# Nanobody designs against Calcium-dependent protein kinase 24-like

The target was Calcium-dependent protein kinase 24-like from Branchiostoma, possibly a single domain of it.

Target sequence: MASSTDELEQECEKILSDKELFNDYVARMNHWMRLNNGRVIDLFRKFDTNGDSVVSYQEFKEGMQRLGAPCSLAELHLLAKLLDTDNSRTIDYMEFSKGLRYMRKI

Starting nanobody, numbered sequentially along the chain: EVQLQESGGGLVQAGGSLRLSCAASGSISDYLLVGWYRQAPGKQREVVAVIFAPIKLLYVDSVKGRFTISRDNAKNTVYLQMNSLKPEDTAVYYCNVFGNSGSLRDEWGKGTLVTVSS

Predicted complex (target, then binder):
Amino acid sequence: MASSTDELEQECEKILSDKELFNDYVARMNHWMRLNNGRVIDLFRKFDTNGDSVVSYQEFKEGMQRLGAPCSLAELHLLAKLLDTDNSRTIDYMEFSKGLRYMRKI
Amino acid sequence: EVQLQESGGGLVQAGGSLRLSCAASGSISDYLLVGWYRQAPGKQREVVAVIFAPIKLLYVDSVKGRFTISRDNAKNTVYLQMNSLKPEDTAVYYCNVFGNSGSLRDEWGKGTLVTVSS
């Protein structure tokens, strides 16, 4: 049985390759993040007690789903990958803050 | 709008290397995504490598360890260093930028052909 992570990775490559899918995804995320920035920051504050907190991909995806992000599981997995600049499979506060600033610029 | 011009394509033997360049008519530093895509005959265009702002690099699995994307913001240029080329890498390679200054629009180059012979 193929793991859900392997399926998600394959779907992420499809989204990256299909510019219509990718552009739509970025537009939806950009719009939603602009309206919900404070709620997303609060999610990370839950884990950032000393600036050392990290969030696993699973915690990030679950948190974003609870906030009502208009994204499929594969799209949230892709967002986690894009924010994970050191390929640690966790997202720390610095990576998250940098990603948010860039998403808001557009 | 930024105009993009690719160069560096050509015919190369398998195992060889090429470096593609994409010169932009203006600044590319503020784009959310800068990258290279390719389209082989009879296939859909696929991602090769992207730089997601500011520093995240993503590669399609088939080129990992062989290709390197980079950019020089002072020269408004994006590069793709292609090593250990295979016949399967034969395609037209396109430069792309996406997402600048409140605009979620693409700009594409016209493409440069890479042919890898066995």

All structures and binding effects here were model predictions, and experiments might show something different.

## 1. F52N and L58K

The first candidate, with F52N and L58K in CDR2, ranked far lower than the starting design. Both original side chains had packed against the target's L82, and L58 had also reached the target's L16. The variant could not be placed on the target reliably. Putting an amide and a charge against these leucines probably removed a hydrophobic anchor, and neither mutation was kept.

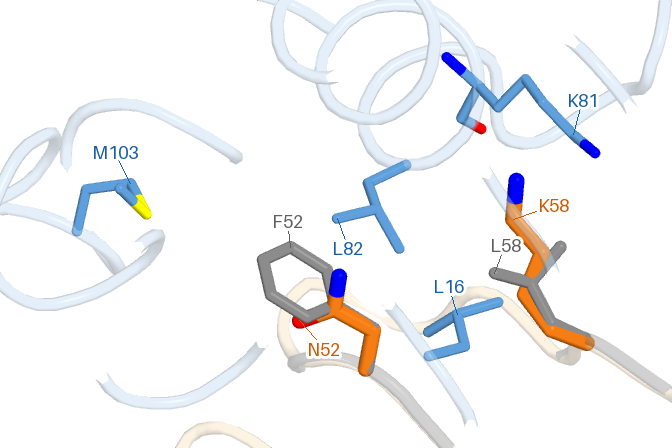
F52N and L58K are overlaid on the earlier pose near target L16, L82 and M103, with old side chains gray, new ones orange and target residues blue. Throughout, dashed lines are the polar contacts of just the one model drawn; a bond that most other predictions lack is treated as absent in the text.

## 2. K56R, F98E and N100G

Combining K56R in CDR2 with F98E and N100G in CDR3 made predicted binding much weaker, so the start remained the working design. K56 had lain against the target's L82, D84 and T85, hydrogen bonding to its D84 backbone and N87. The binder's F98 had covered target F22, N23 and V26, while N100 only grazed target I106. No dependable pose emerged. Glutamate on a largely nonpolar patch was a plausible cause, although arginine might also have disturbed the lysine's hydrogen bonds.

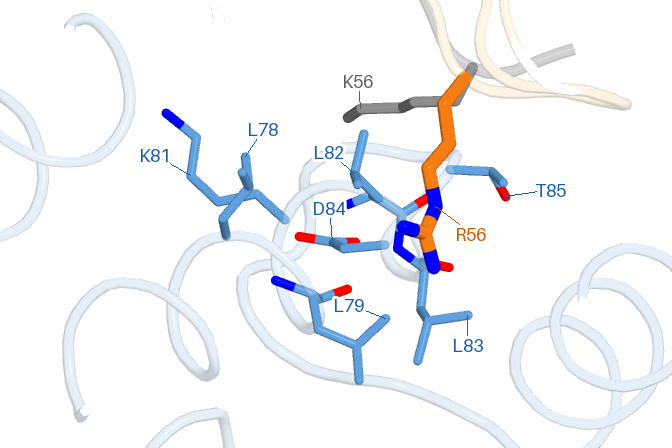
K56R is superimposed on the earlier pose beside target K81, L82, D84 and T85.

## 3. L58I, G102A and D106T

Predicted affinity was far lower with L58I in CDR2 and G102A and D106T in CDR3, and all were discarded. The binder's D106 had formed a salt bridge with target K19 and a hydrogen bond with target N23, whereas G102 had only brushed the target's C-terminus. The new complex was too uncertain to interpret. Threonine could not supply the charge pair, and isoleucine, which branches closer to the backbone than leucine, may have fitted target L16 and L82 poorly.

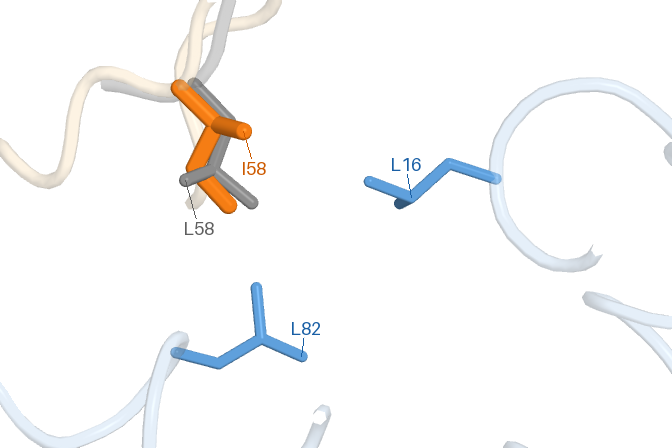
L58I is shown with target L16 and L82.

## 4. L33M and K56E

L33M in CDR1 and K56E in CDR2 produced a candidate that ranked far below the working design and was dropped. L33 had rested on the target's F22, and K56 had reached its loop around D84. Again there was no trustworthy pose. Methionine preserved hydrophobic character, so the charge reversal was the likelier problem: glutamate could not donate lysine's hydrogen bonds and would have faced an acidic loop.

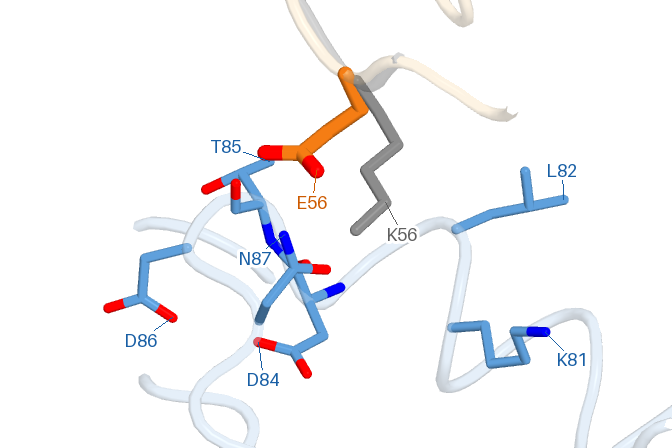
K56E is laid onto the earlier pose next to target D84, T85, D86 and N87.

## 5. D30N and S101P

With D30N in CDR1 and S101P in CDR3, predicted binding was stronger, and this candidate became the working design. Position 30 had no persistent target contact before or after. S101 had none either, and the new proline just brushed the target's K105 and I106. The contacts explained little. Proline may have steadied CDR3, or removing a negative charge may have helped, but the two effects were not separated.

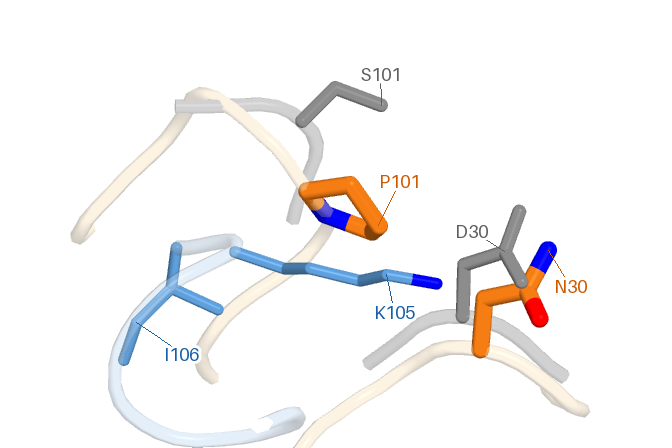
S101P and D30N are shown with target K105 and I106.

## 6. P54G and L104S

Adding P54G in CDR2 and L104S in CDR3 lowered predicted affinity, and the pair was not adopted. P54 had packed on the target's Y102, and L104 on its A27 and I106. Neither smaller replacement held a steady contact. The binder's L32 also lost target M103, and its D106 lost the salt bridge to target K19, although framework Y37 gained a hydrogen bond to that lysine. Reduced nonpolar contact or a more flexible CDR2 could have accounted for the decline.

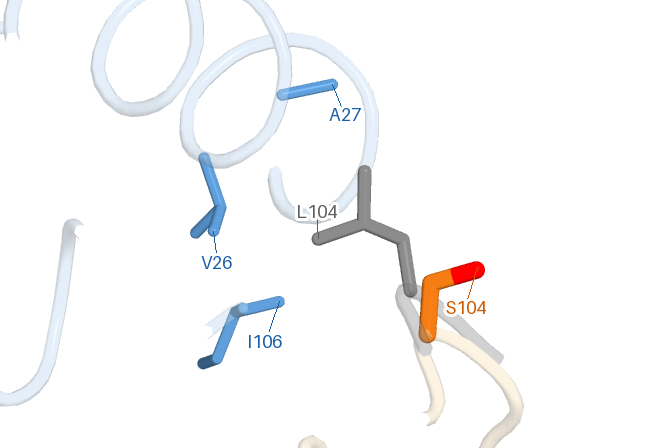
L104S is shown near target V26, A27 and I106.

## 7. Y31I, L57K and L104S

The candidate carrying Y31I in CDR1, L57K in CDR2 and L104S in CDR3 ranked higher and replaced the working design. Positions 31 and 57 made no lasting target contact in either form. S104 gave up the leucine's packing on target A27 and I106 and only grazed target N23.

The gains appeared elsewhere. The binder's V47 picked up target E13, its F98 picked up target S17, and its V97 backbone hydrogen bonded to target K19. Meanwhile, binder Y37 stopped packing on K19, and binder K56 lost target T85 and a hydrogen bond to the target's K81 backbone. The mutations probably acted indirectly, by changing how the binder settled. Since L104S also appeared here, P54G became the stronger suspect in candidate 6.

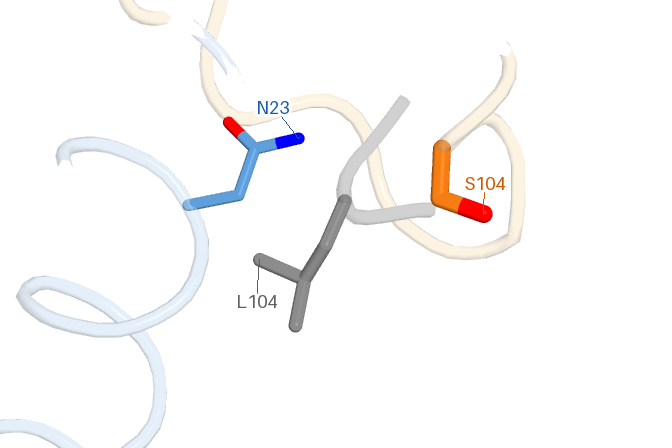
L104S is shown near target N23, with the old binder laid onto the new pose.

## 8. L32Y, G99K and P101A

Predicted binding became much weaker with L32Y in CDR1 and G99K and P101A in CDR3, leaving candidate 7 as the working design. L32 had packed among target F22, V26, Y102, M103 and I106, but tyrosine retained only Y102 and I106. K99 kept the glycine's backbone hydrogen bond to target N23, while A101 lost the proline's packing on I106. The binder's F52 also traded target M103 for F22. The larger, more polar tyrosine may have fitted the hydrophobic cluster badly, though it was never tested alone.

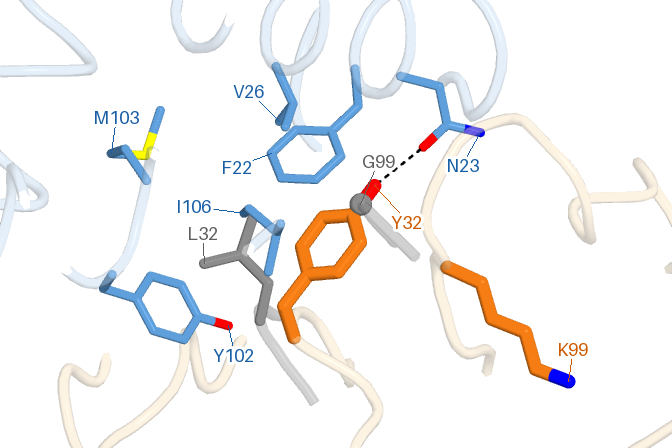
L32Y and G99K are shown among target F22, N23, V26, Y102, M103 and I106.

## 9. N96S, F98A and G99K

The CDR3 mutations N96S, F98A and G99K gave far lower predicted affinity and were set aside. Serine preserved the hydrogen bond from position 96 to target K19. However, where F98 had spanned target S17, D18, K19 and F22, alanine reached only F22. K99 lost the backbone hydrogen bond to target N23, and the binder's V97 lost its own to K19. New packing from binder N100, P101 and D106 apparently did not make up for the missing ring and backbone bonds.

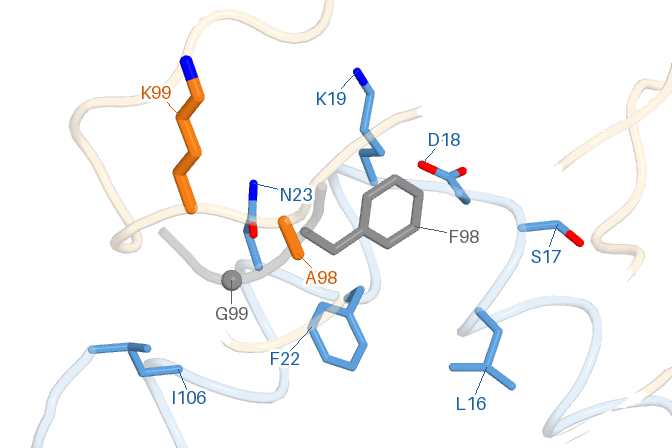
F98A and G99K are shown with target S17, D18, K19, F22 and N23.

## 10. P54M and L58W

With P54M and L58W in CDR2, the candidate ranked much lower and was not retained. Methionine still packed on target Y102, as proline had. L58 had rested on target K81 and L82, but tryptophan lay against target E13 and L16 instead, and the pose shifted. The binder's F52 lost target M103 and its V47 lost E13, while its I55 gained target K98. The indole was probably too bulky for the leucine's place.

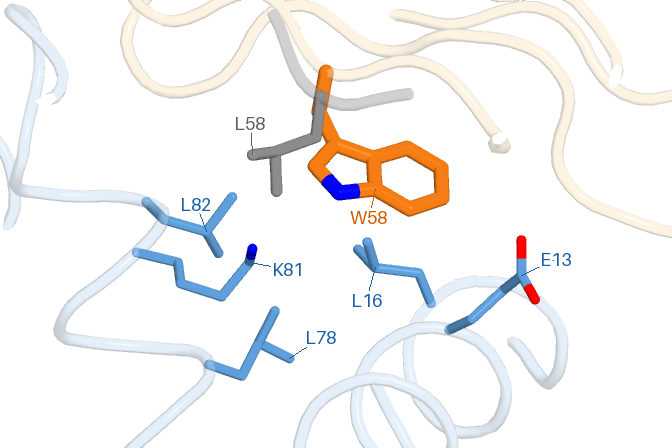
L58W is shown with target E13, L16, L78, K81 and L82.

## 11. P54V and S103D

P54V in CDR2 and S103D in CDR3 left predicted affinity about the same, so the working design stood. Valine took over the proline's packing on target Y102. S103 had grazed target K19, and aspartate grazed both K19 and N23 without forming a salt bridge. The binder's L33 added a contact with target L16. Proline was evidently replaceable at position 54, and an acid merely near K19 brought no apparent benefit.

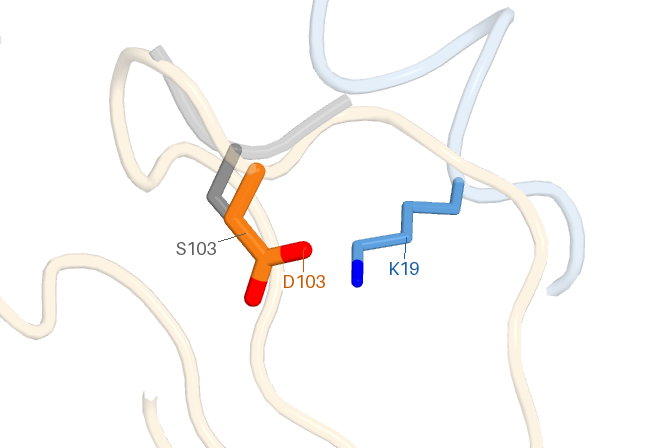
S103D is shown beside target K19.

## 12. A53L, P54T and G99I

A53L and P54T in CDR2, together with G99I in CDR3, weakened predicted binding greatly and were not carried forward. Leucine kept the alanine's contact with target Y102, but threonine lost the proline's. I99 only skimmed target N23, without the backbone hydrogen bond, and the binder's L32 and F52 both lost target M103. Extra bulk at 53 may have displaced those neighbors. As with lysine earlier, isoleucine at 99 may also have hindered a backbone shape that glycine allowed.

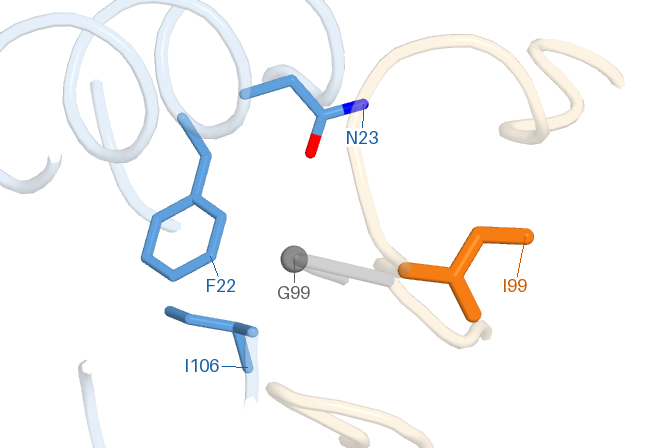
G99I is shown with target F22, N23 and I106.

## 13. F98Y, S104T and R105D

A candidate with F98Y, S104T and R105D, all in CDR3, ranked far lower, and the working design was unchanged. Tyrosine kept the phenylalanine's packing and added a hydrogen bond to the target's S17 backbone. Position 104 remained peripheral, brushing target K19 instead of N23. The binder's R105 had made a backbone hydrogen bond to K19, which aspartate lost while bringing a negative charge close to target E20. That repulsion was a plausible cause, although binder V47 and L58 also lost packing on target S17 and L82, respectively.

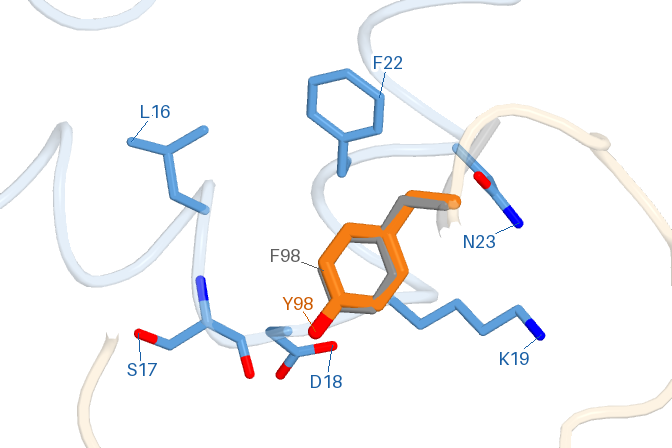
F98Y is shown with the target stretch from L16 to K19, plus F22 and N23.

## 14. F52H, A53V and F98I

Predicted affinity fell sharply with F52H and A53V in CDR2 and F98I in CDR3, and none was kept. F52 had packed on target L82 and M103, A53 on target Y102, and F98 on target S17, D18, K19 and F22. The variant had no convincing placement. Histidine was more polar than phenylalanine and isoleucine lacked its flat face, so two aromatic anchors may have been weakened at once.

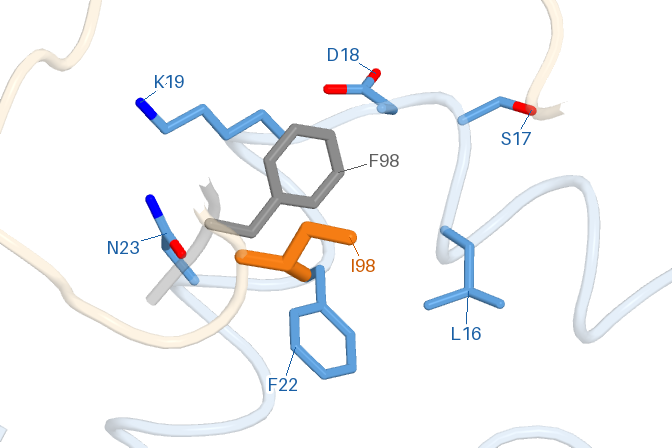
F98I is shown near target S17, D18, K19 and F22.

## 15. F52Y and F98I

Pairing F52Y in CDR2 with F98I in CDR3 gave much weaker predicted binding, and the pair was dropped. No reliable pose showed what became of F52's contacts with target L82 and M103, or of F98's around target K19 and F22. Keeping a six-membered ring at 52 was not enough in this combination. The added hydroxyl may have suited the nonpolar site poorly, or F98I may have been sufficient to cause the loss.

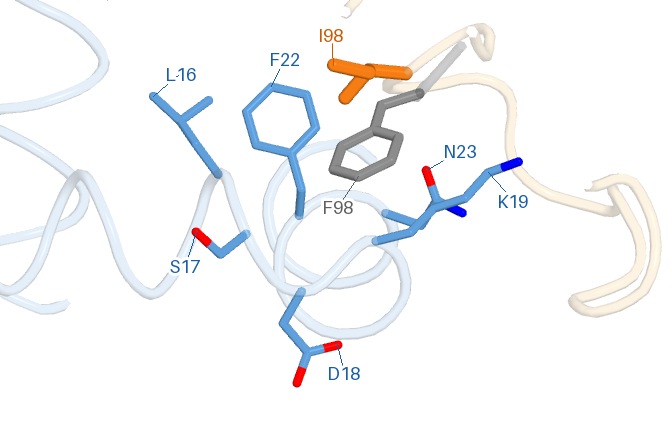
F98I is shown alongside target L16, S17, D18, K19, F22 and N23.

## 16. F52D, A53H and K56E

The CDR2 combination F52D, A53H and K56E ranked far beneath the working design and was discarded. The original residues had linked target L82, M103 and Y102 with the target loop at D84 and N87. The variant's position on the target could not be determined with confidence. Aspartate against hydrophobic residues and glutamate beside an acidic loop were both likely to be costly, and histidine added bulk next to Y102.

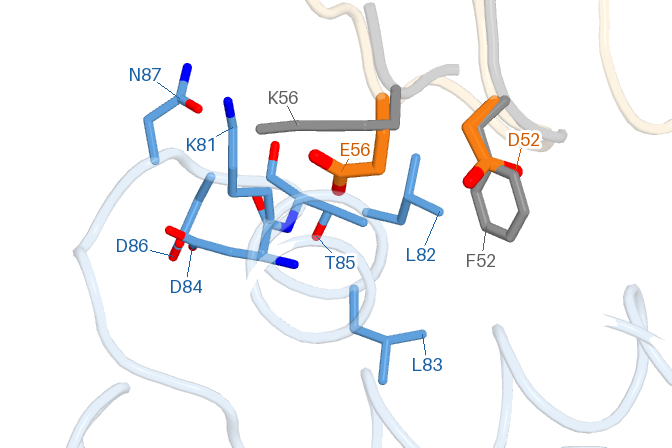
K56E and F52D are overlaid on the earlier pose beside the target stretch from K81 to N87.

## 17. A53V and V97W

A53V in CDR2 and V97W in CDR3 gave lower predicted affinity, so neither entered the working design. Both positions kept their contacts, with V53 packing on target Y102 and the W97 backbone hydrogen bonding to target K19. Elsewhere, binder N96 lost its hydrogen bond to K19 and binder V47 stopped packing on target S17, while binder Y37 gained a hydrogen bond to the target's L16 backbone. The larger side chains reached no new partners and may have nudged their neighbors out of place.

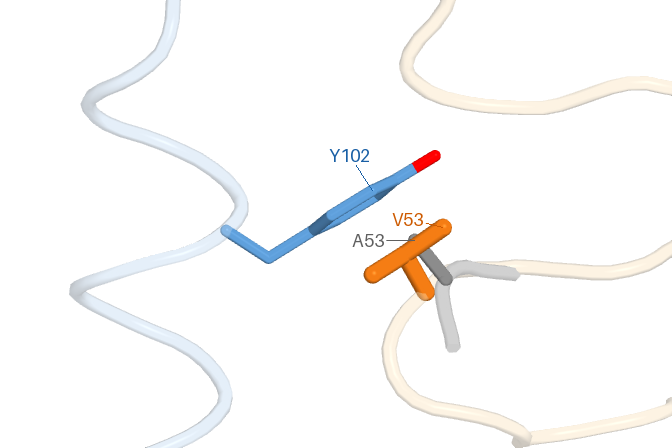
A53V is shown next to target Y102.

## 18. A53G, P54E and P101R

Predicted binding was essentially unchanged by A53G and P54E in CDR2 with P101R in CDR3, and the working design stayed. Glycine reduced the alanine's packing on target Y102 to a light touch, while glutamate kept the proline's packing on that residue and added a hydrogen bond. Arginine preserved the contact with target I106 but approached the target's positively charged R34. Gains and losses may have canceled, or these positions may simply have been tolerant.

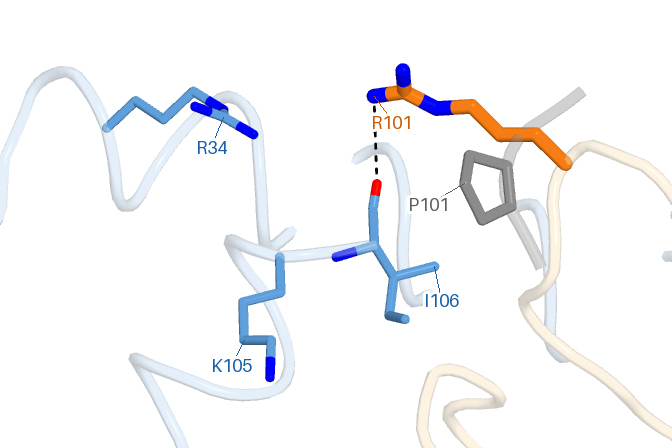
P101R is shown with target R34, K105 and I106.

## The final design and what the target favored

Candidate 7 was the best design overall. It carried D30N, Y31I, L57K, S101P and L104S and ranked far higher than the start, with a moderately confident predicted interface.

Final sequence: EVQLQESGGGLVQAGGSLRLSCAASGSISNILLVGWYRQAPGKQREVVAVIFAPIKKLYVDSVKGRFTISRDNAKNTVYLQMNSLKPEDTAVYYCNVFGNPGSSRDEWGKGTLVTVSS

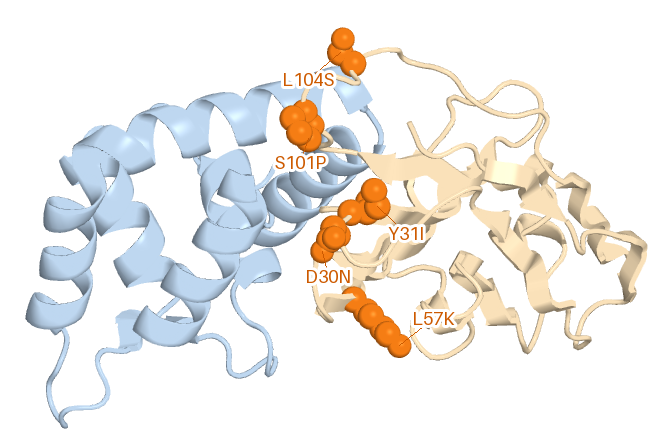
The whole final complex is shown with the target pale blue, the binder pale orange and the side chains that differ from the start as orange spheres.

The predictions favored preserving the central contacts, since both improvements came from mutations at the edge of the interface or away from it. Every candidate combined mutations, so preferences at individual positions remained inferences.

The hydrophobic part of the site appeared to want leucine at binder position 32 against target F22, V26, Y102, M103 and I106, supported by binder L33. It also favored phenylalanine at 52 on target L82 and M103, and leucine at 58 on target K81 and L82. In the framework, Y37, V47 and V60 covered the target helix from E13 to S17.

Around target K19, F22 and N23, the predictions favored phenylalanine at binder position 98 and glycine at 99, with hydrogen bonds from N96 and from the backbones of V97, G99 and R105. Lysine at binder position 56 suited the target's D84 and N87 loop. Beside target Y102, position 53 did best when small, whereas 54 accepted proline, valine or glutamate in the combinations tried. Proline or arginine at 101 could cover target I106.

The changes to avoid, as predicted, were polar or charged replacements for the hydrophobic anchors, extra bulk at binder positions 32, 53, 58 and 99, and acids at binder positions 56 and 105, where they would face the target's own negative charges.